Biochemist: The target is MutT, an 8-oxo-dGTP diphosphatase from Marinicella, possibly just one domain of it.

Its sequence is: MPRSLDLSKGPVIEVVVLVLENHQGDVLITQRKADAHLANYWEFPGGKVESGENLSQALKRECIEEIDHAPNRVEHILTLNHEYPSRTVRIQVFHEISTHPKVKPIESQSMKWVPFDELQHHQLPPANTPILEYLHKRNKNQNHQTN

The binder, an antibody Fv numbered sequentially along each chain, starts as: VH: QVQLQESGAELVRPGASVKLSCKASGYIFTYSLINWVKQRPGQGLEWIGNIDPDNGGTNYNQKFKDKATLTVDKSSNTAYIQLSSPTSEDSAVYYCTRIFLGINYWGQGTTLTVSA VL: DIQLTQSPALMSASPGEKVTMTCSASSSVNYMYWYQQKPRSSPKPWIYLTSKLASGVPARFSGSGSGTSYSLTISSMEAEDAATYYCQQEYDLPLTFGGGTKLELK

Predicted complex (target, then binder):
Amino acid sequence: MPRSLDLSKGPVIEVVVLVLENHQGDVLITQRKADAHLANYWEFPGGKVESGENLSQALKRECIEEIDHAPNRVEHILTLNHEYPSRTVRIQVFHEISTHPKVKPIESQSMKWVPFDELQHHQLPPANTPILEYLHKRNKNQNHQTN
Amino acid sequence: QVQLQESGAELVRPGASVKLSCKASGYIFTYSLINWVKQRPGQGLEWIGNIDPDNGGTNYNQKFKDKATLTVDKSSNTAYIQLSSPTSEDSAVYYCTRIFLGINYWGQGTTLTVSA
Amino acid sequence: DIQLTQSPALMSASPGEKVTMTCSASSSVNYMYWYQQKPRSSPKPWIYLTSKLASGVPARFSGSGSGTSYSLTISSMEAEDAATYYCQQEYDLPLTFGGGTKLELK
Repeated sequence: MPRSLDLSKGPVIEVVVLVLENHQGDVLITQRKADAHLANYWEFPGGKVESGENLSQALKRECIEEIDHAPNRVEHILTLNHEYPSRTVRIQVFHEISTHPKVKPIESQSMKWVPFDELQHHQLPPANTPILEYLHKRNKNQNHQTN
Repeated sequence: QVQLQESGAELVRPGASVKLSCKASGYIFTYSLINWVKQRPGQGLEWIGNIDPDNGGTNYNQKFKDKATLTVDKSSNTAYIQLSSPTSEDSAVYYCTRIFLGINYWGQGTTLTVSA
Repeated sequence: DIQLTQSPALMSASPGEKVTMTCSASSSVNYMYWYQQKPRSSPKPWIYLTSKLASGVPARFSGSGSGTSYSLTISSMEAEDAATYYCQQEYDLPLTFGGGTKLELK
């Protein structure tokens, strides 16, 4: 087998993000700082997995650092792979419902709670658009099952 | 219906400052960044910058930093682009855009003509 | 700044022909976006996230690519497909567009 077929085995950069939902069904998004890359764009709390961490450890560290929140009883709902010539960026998406979360915008310029149906109007980095599409479909399917 | 309604065509003399408008309806104005894009006749598209209608925060293409000023008026759901010291190089169609599910939707454009 | 180079600048195709146009980025991006523009009209979203069709876009259109090389394909040309197509990246600011490919009906 030619070794050129194995180039897809380059390093994987793991990223974890949290879709944090409160009991009203609103989702937390945070606004990137005015001096950051893609300034003023919105995003889910999260970040890169560091050396020596598993996904759960990374998610907890990032959420504490960014919003002062320790995730509890999370569900892994989506994995996104973005292939580049020399690496794969993998986004691991977790979902948590927390009744009365106490959050703060520690590393962002602001934050807000947004109904699922209104997330689509927010500008996120392009890599996060599939998360919005997934959440939109999931929310519609759940609503169809209620009387 | 979501709509971006841009102001009508403008004819200005060189050096006479001009302000173009983009009125949004059909969604919560403060949720979506407004982008501005320039298209000169028979030429391609250039991104000028964007503005967050909630807090007025901007990103500018460095090429337009000294030319364009982006503002919003939340009470009228209107975004503005002001062009300083217009020259014939500023004659173009100017578009505003808003986001939905990661896709930019465009207004109809405003033609600006800077007379000799 | 990430420069986008579209090829060819101008092309024509007869009804039923397969059409492929390309967009090359000066450095790697994560996605490519495509717009269709007809004379005296604003650009319309056509393809987003490299390969997904915007609402109302016919299934004969497709998008593909990764890294620095992207393409838009029409499996079977129709007269209504004559337009100028622009690619765009949203990976880095400033947002940038390709110079356009003008597609004419032969």

Where is the site?

Structural biologist: It spans the target's loop and strand around H37 to W42, the region near H82, and a partly helical stretch from E118 to E133. All structures and outcomes here are computed predictions, untested by experiment.

Biochemist: What does heavy-chain L33→F do in CDR-H1?

Structural biologist: This mutant is superior to the start by the score and becomes the incumbent. Leucine rests against target Y41 and Q123; phenylalanine keeps both and reaches N40. The broad ring probably covers this surface better, although heavy-chain Y31 loses contact with target H121.

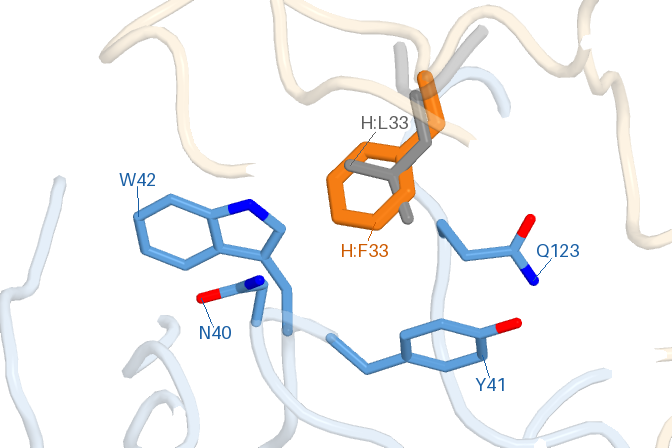
Heavy-chain L33→F beside target N40, Y41, W42 and Q123, with the old side chain gray, the new one orange and target residues blue. Here and below, any dashes link polar atoms that lie close in one sampled model; the text counts only contacts that most of the models share.

Biochemist: And heavy-chain N50→I, in CDR-H2?

Structural biologist: It is far inferior by the score, so the incumbent stays. Asparagine only grazes target Y41, yet with isoleucine the antibody has no reliably predicted placement. A branched, nonpolar side chain may fit badly here.

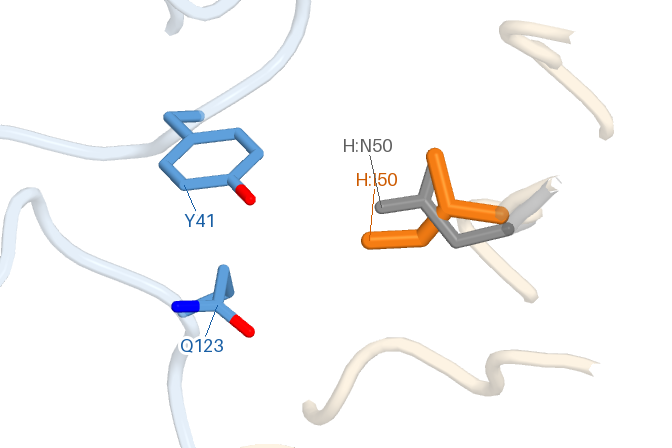
Heavy-chain N50→I laid onto the earlier design's pose, near target Y41 and Q123.

Biochemist: What about heavy-chain Y27→L + light-chain L49→I?

Structural biologist: By the score, the pair is far inferior and is dropped. In the incumbent, the CDR-H1 tyrosine lies against target H121 and the CDR-L2 leucine against target T129. The mutant's position on the target is too uncertain to assign contacts, and this result alone cannot apportion the blame.

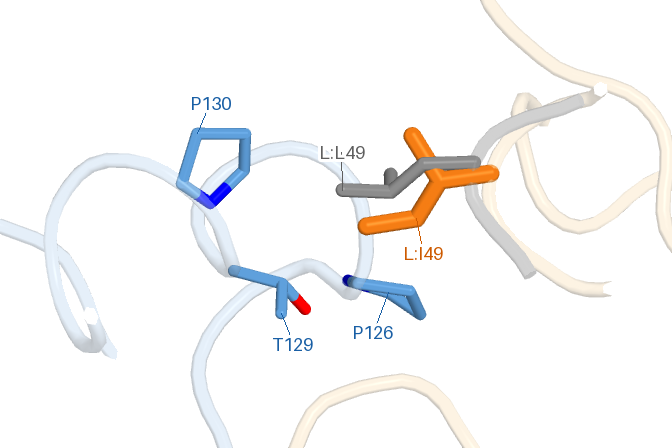
Light-chain L49→I with target P126, T129 and P130.

Biochemist: And heavy-chain Y27→L alone?

Structural biologist: That too is far inferior by the score and is discarded. Again no dependable placement emerges, so this replacement suffices for the damage. The tyrosine ring may be needed against target H121, or to shape its own loop. The separate effect of light-chain L49→I remains unknown.

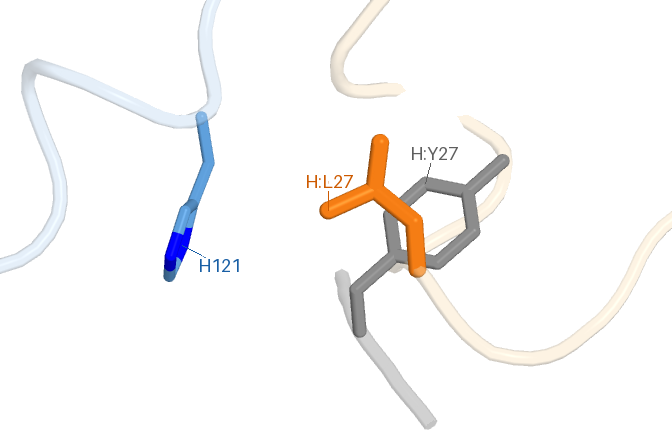
Heavy-chain Y27→L beside target H121.

Biochemist: How does heavy-chain T58→Q fare in CDR-H2?

Structural biologist: It is level with the incumbent by the score and is not kept. Both residues hydrogen-bond to target N40 through their backbone, which a longer polar side chain need not alter.

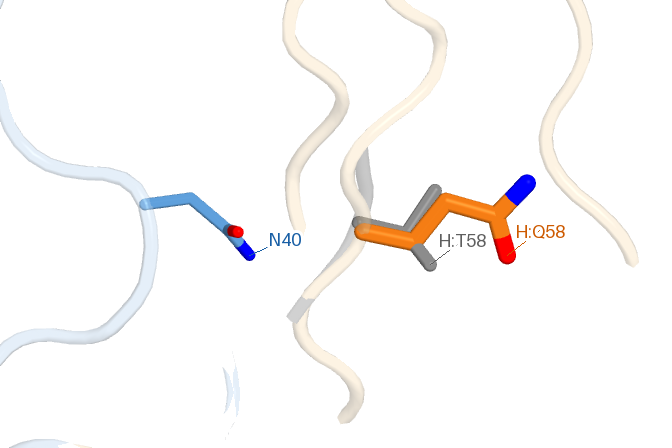
Heavy-chain T58→Q beside target N40.

Biochemist: What comes of heavy-chain T58→V + heavy-chain I99→V?

Structural biologist: The score rates this mutant superior, and both replacements carry forward. Heavy-chain V58 retains the backbone bond to target N40. In CDR-H3, isoleucine touches target Q123, while the smaller valine touches H122 as well. Light-chain Y33 and L49 also gain contact with target P126, and light-chain E90 gains a hydrogen bond to target Y41. The two surfaces may settle together more closely, but neither replacement can take the credit alone.

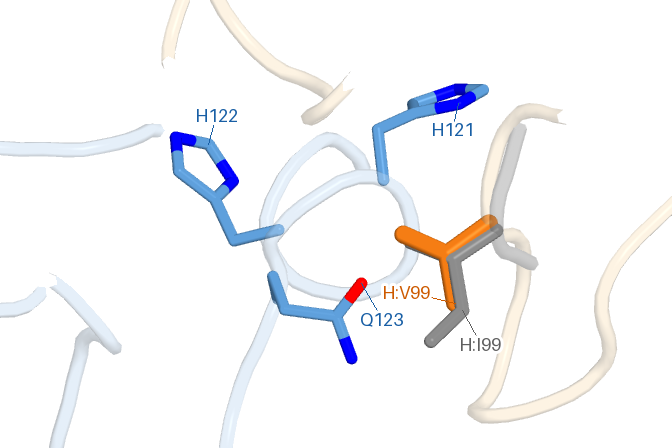
Heavy-chain I99→V with target H121, H122 and Q123.

Biochemist: What about heavy-chain I28→T, in CDR-H1?

Structural biologist: The score is essentially unchanged, and isoleucine stays. Neither side chain makes lasting contact with the target, so added polarity has no obvious partner. Elsewhere, heavy-chain F33 gains contact with target W42, while light-chain Y31 stops packing against target H82.

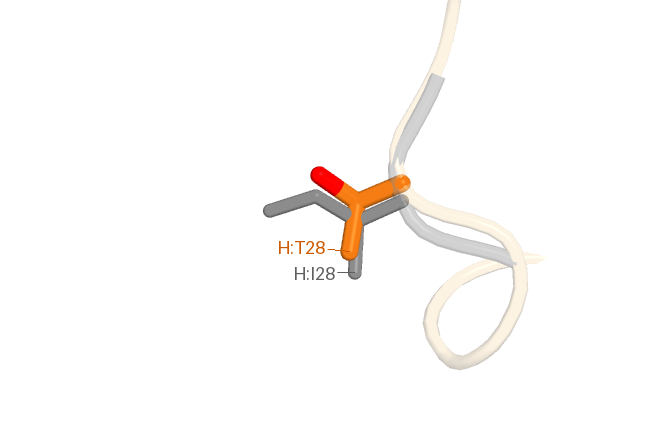
Heavy-chain I28→T, with no target residue close enough to be drawn.

Biochemist: And light-chain E90→N, in CDR-L3?

Structural biologist: It ties with the incumbent by the score and is set aside. Glutamate hydrogen-bonds to target Y41 and Q123 and lies against Y41 and P126; the shorter, uncharged asparagine merely brushes P126. Light-chain Y33 and L49 lose their contacts with that proline too. The contacts do not explain why these losses cost so little.

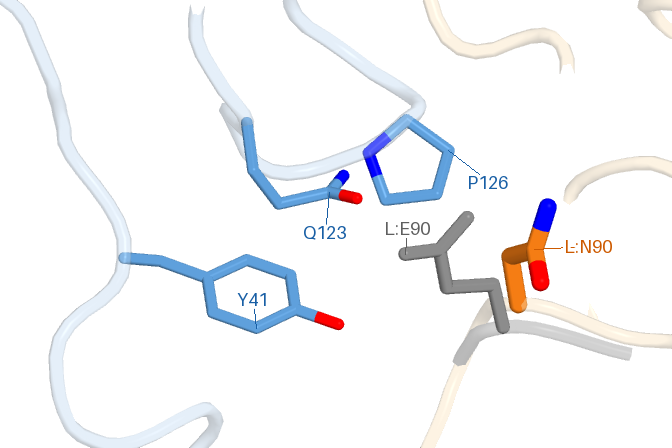
Light-chain E90→N with target Y41, Q123 and P126.

Biochemist: What happens with heavy-chain G57→L, in CDR-H2?

Structural biologist: This one is superior by the score and takes over as incumbent. Glycine hardly reaches target N40, whereas leucine lies against both N40 and Q109. Even polar residues offer surface to pack against, and leucine plausibly fills space that glycine leaves empty. Heavy-chain F33 also gains target W42, though heavy-chain V58 loses its backbone bond to target N40.

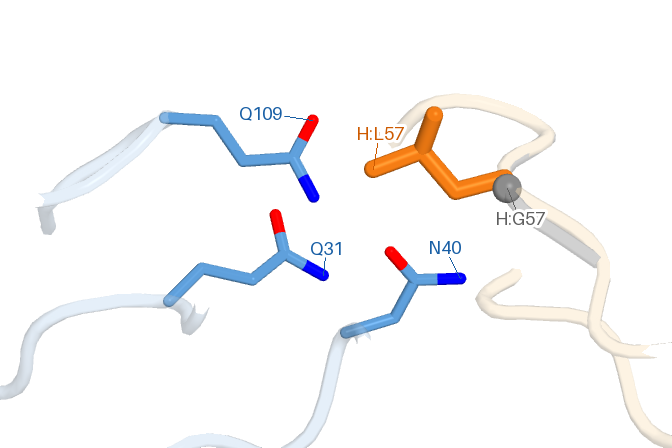
Heavy-chain G57→L with target Q31, N40 and Q109.

Biochemist: How about light-chain Y91→L, in CDR-L3?

Structural biologist: The two are comparable by the score, so tyrosine remains. Its backbone hydrogen-bonds to target H37, while leucine only skims H37 and L38. Neither the ring nor that bond appears essential.

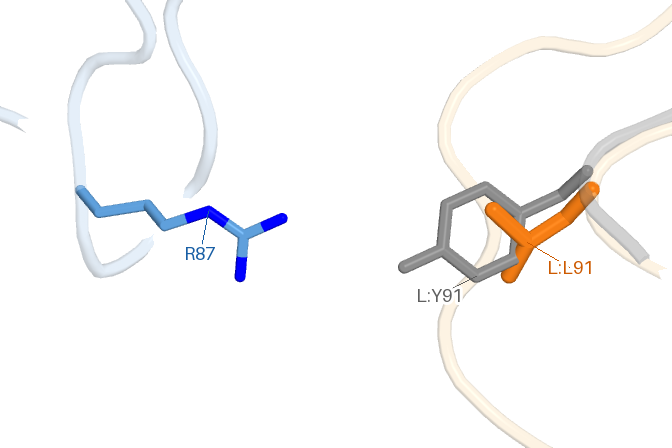
Light-chain Y91→L near target R87.

Biochemist: What does heavy-chain N50→G do?

Structural biologist: It makes no real difference to the score and is not adopted. The faint contact with target Y41 disappears. Heavy-chain N59 gains a hydrogen bond and packing with target N40, while heavy-chain F33 loses target W42. Since the side chain is dispensable here, isoleucine's earlier trouble probably reflects its bulk or shape more than any lost asparagine interaction.

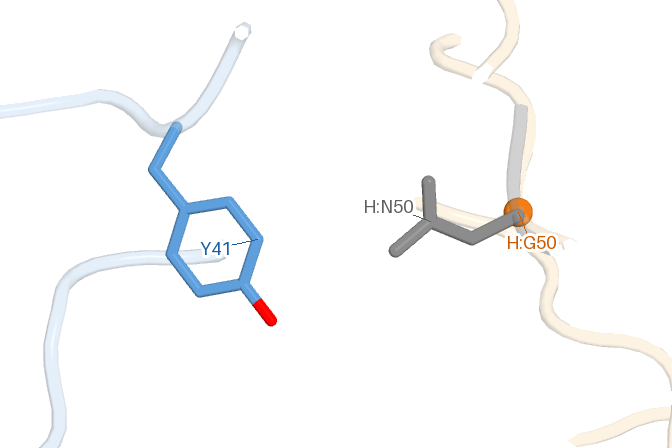
Heavy-chain N50→G near target Y41.

Biochemist: And heavy-chain V58→L?

Structural biologist: By the score it matches the incumbent, which stands. Valine now scarcely meets target N40; leucine restores the backbone bond, but heavy-chain D54 loses its salt bridge to target K112. Those changes may offset each other. Together with the glutamine result, this suggests a tolerant position.

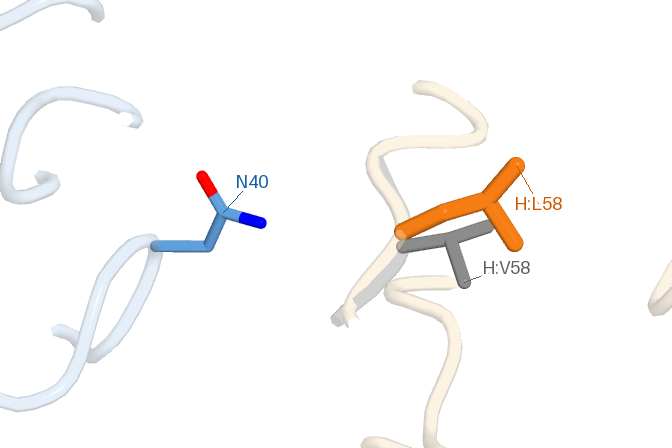
Heavy-chain V58→L beside target N40.

Biochemist: What about heavy-chain N35→T + heavy-chain L57→F?

Structural biologist: The pair is on a par with the incumbent by the score, and neither replacement is retained. In CDR-H1, threonine gives up asparagine's marginal contact with target Q123. Phenylalanine keeps leucine's contact with target Q109 but trades N40 for Q31, and heavy-chain N59 gains a hydrogen bond to target N40. A ring seems to fit, though its own effect is not isolated.

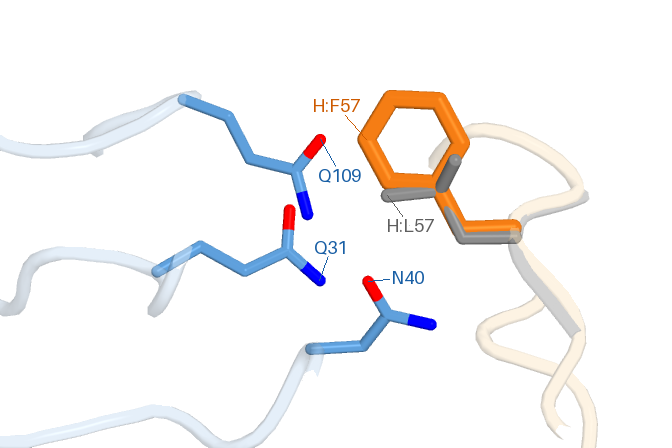
Heavy-chain L57→F with target Q31, N40 and Q109.

Biochemist: And light-chain L49→V?

Structural biologist: The score barely moves, and leucine stays. It spans target P126, T129 and P130, whereas the shorter valine reaches only T129. Light-chain Y48, in the framework, gains contact with target T129, perhaps compensating.

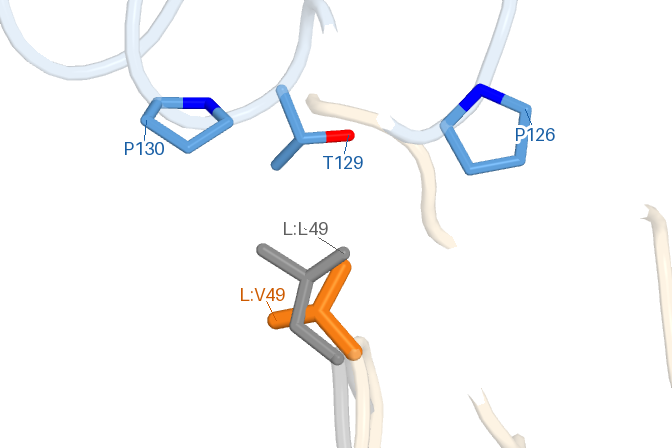
Light-chain L49→V with target P126, T129 and P130.

Biochemist: Which design is best overall?

Structural biologist: The one carrying heavy-chain L33→F + G57→L + T58→V + I99→V, with the light chain unchanged. It is far superior to the start by the score, and its interface is confidently predicted.

Its sequence is: VH: QVQLQESGAELVRPGASVKLSCKASGYIFTYSFINWVKQRPGQGLEWIGNIDPDNGLVNYNQKFKDKATLTVDKSSNTAYIQLSSPTSEDSAVYYCTRVFLGINYWGQGTTLTVSA VL: DIQLTQSPALMSASPGEKVTMTCSASSSVNYMYWYQQKPRSSPKPWIYLTSKLASGVPARFSGSGSGTSYSLTISSMEAEDAATYYCQQEYDLPLTFGGGTKLELK

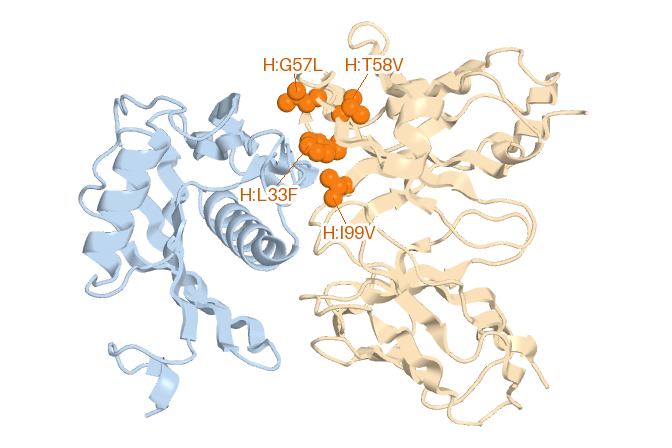
The whole final complex, with the target pale blue, the binder pale orange and side chains that differ from the start as orange spheres.

Biochemist: So what does this target want from a binder?

Structural biologist: The predictions most clearly favor fuller packing around target N40: an aromatic ring at heavy-chain 33, also meeting target Y41, W42 and Q123, and a sizeable hydrophobic side chain at heavy-chain 57, reaching target Q109. Valines at heavy-chain 58 and 99 are favored as a pair, the latter against target H122 and Q123.

Other modelled contacts are not tested by replacement. Heavy-chain F100 and L101 provide nonpolar cover for target Q120, H121 and L132, and light-chain Y31 meets target H82 and P126. Heavy-chain D52 and N55 hydrogen-bond to target Q31, and light-chain D92 to target H37. Opposite charges pair heavy-chain D54 with target K112, and light-chain K52 with target E133.

Heavy-chain 28 and light-chain 49, 90 and 91 each tolerate a replacement without gain. The predictions favor keeping tyrosine at heavy-chain 27 and a small or modest polar residue, glycine or asparagine, at heavy-chain 50. Avoid leucine at the first and isoleucine at the second, however minor their contacts look.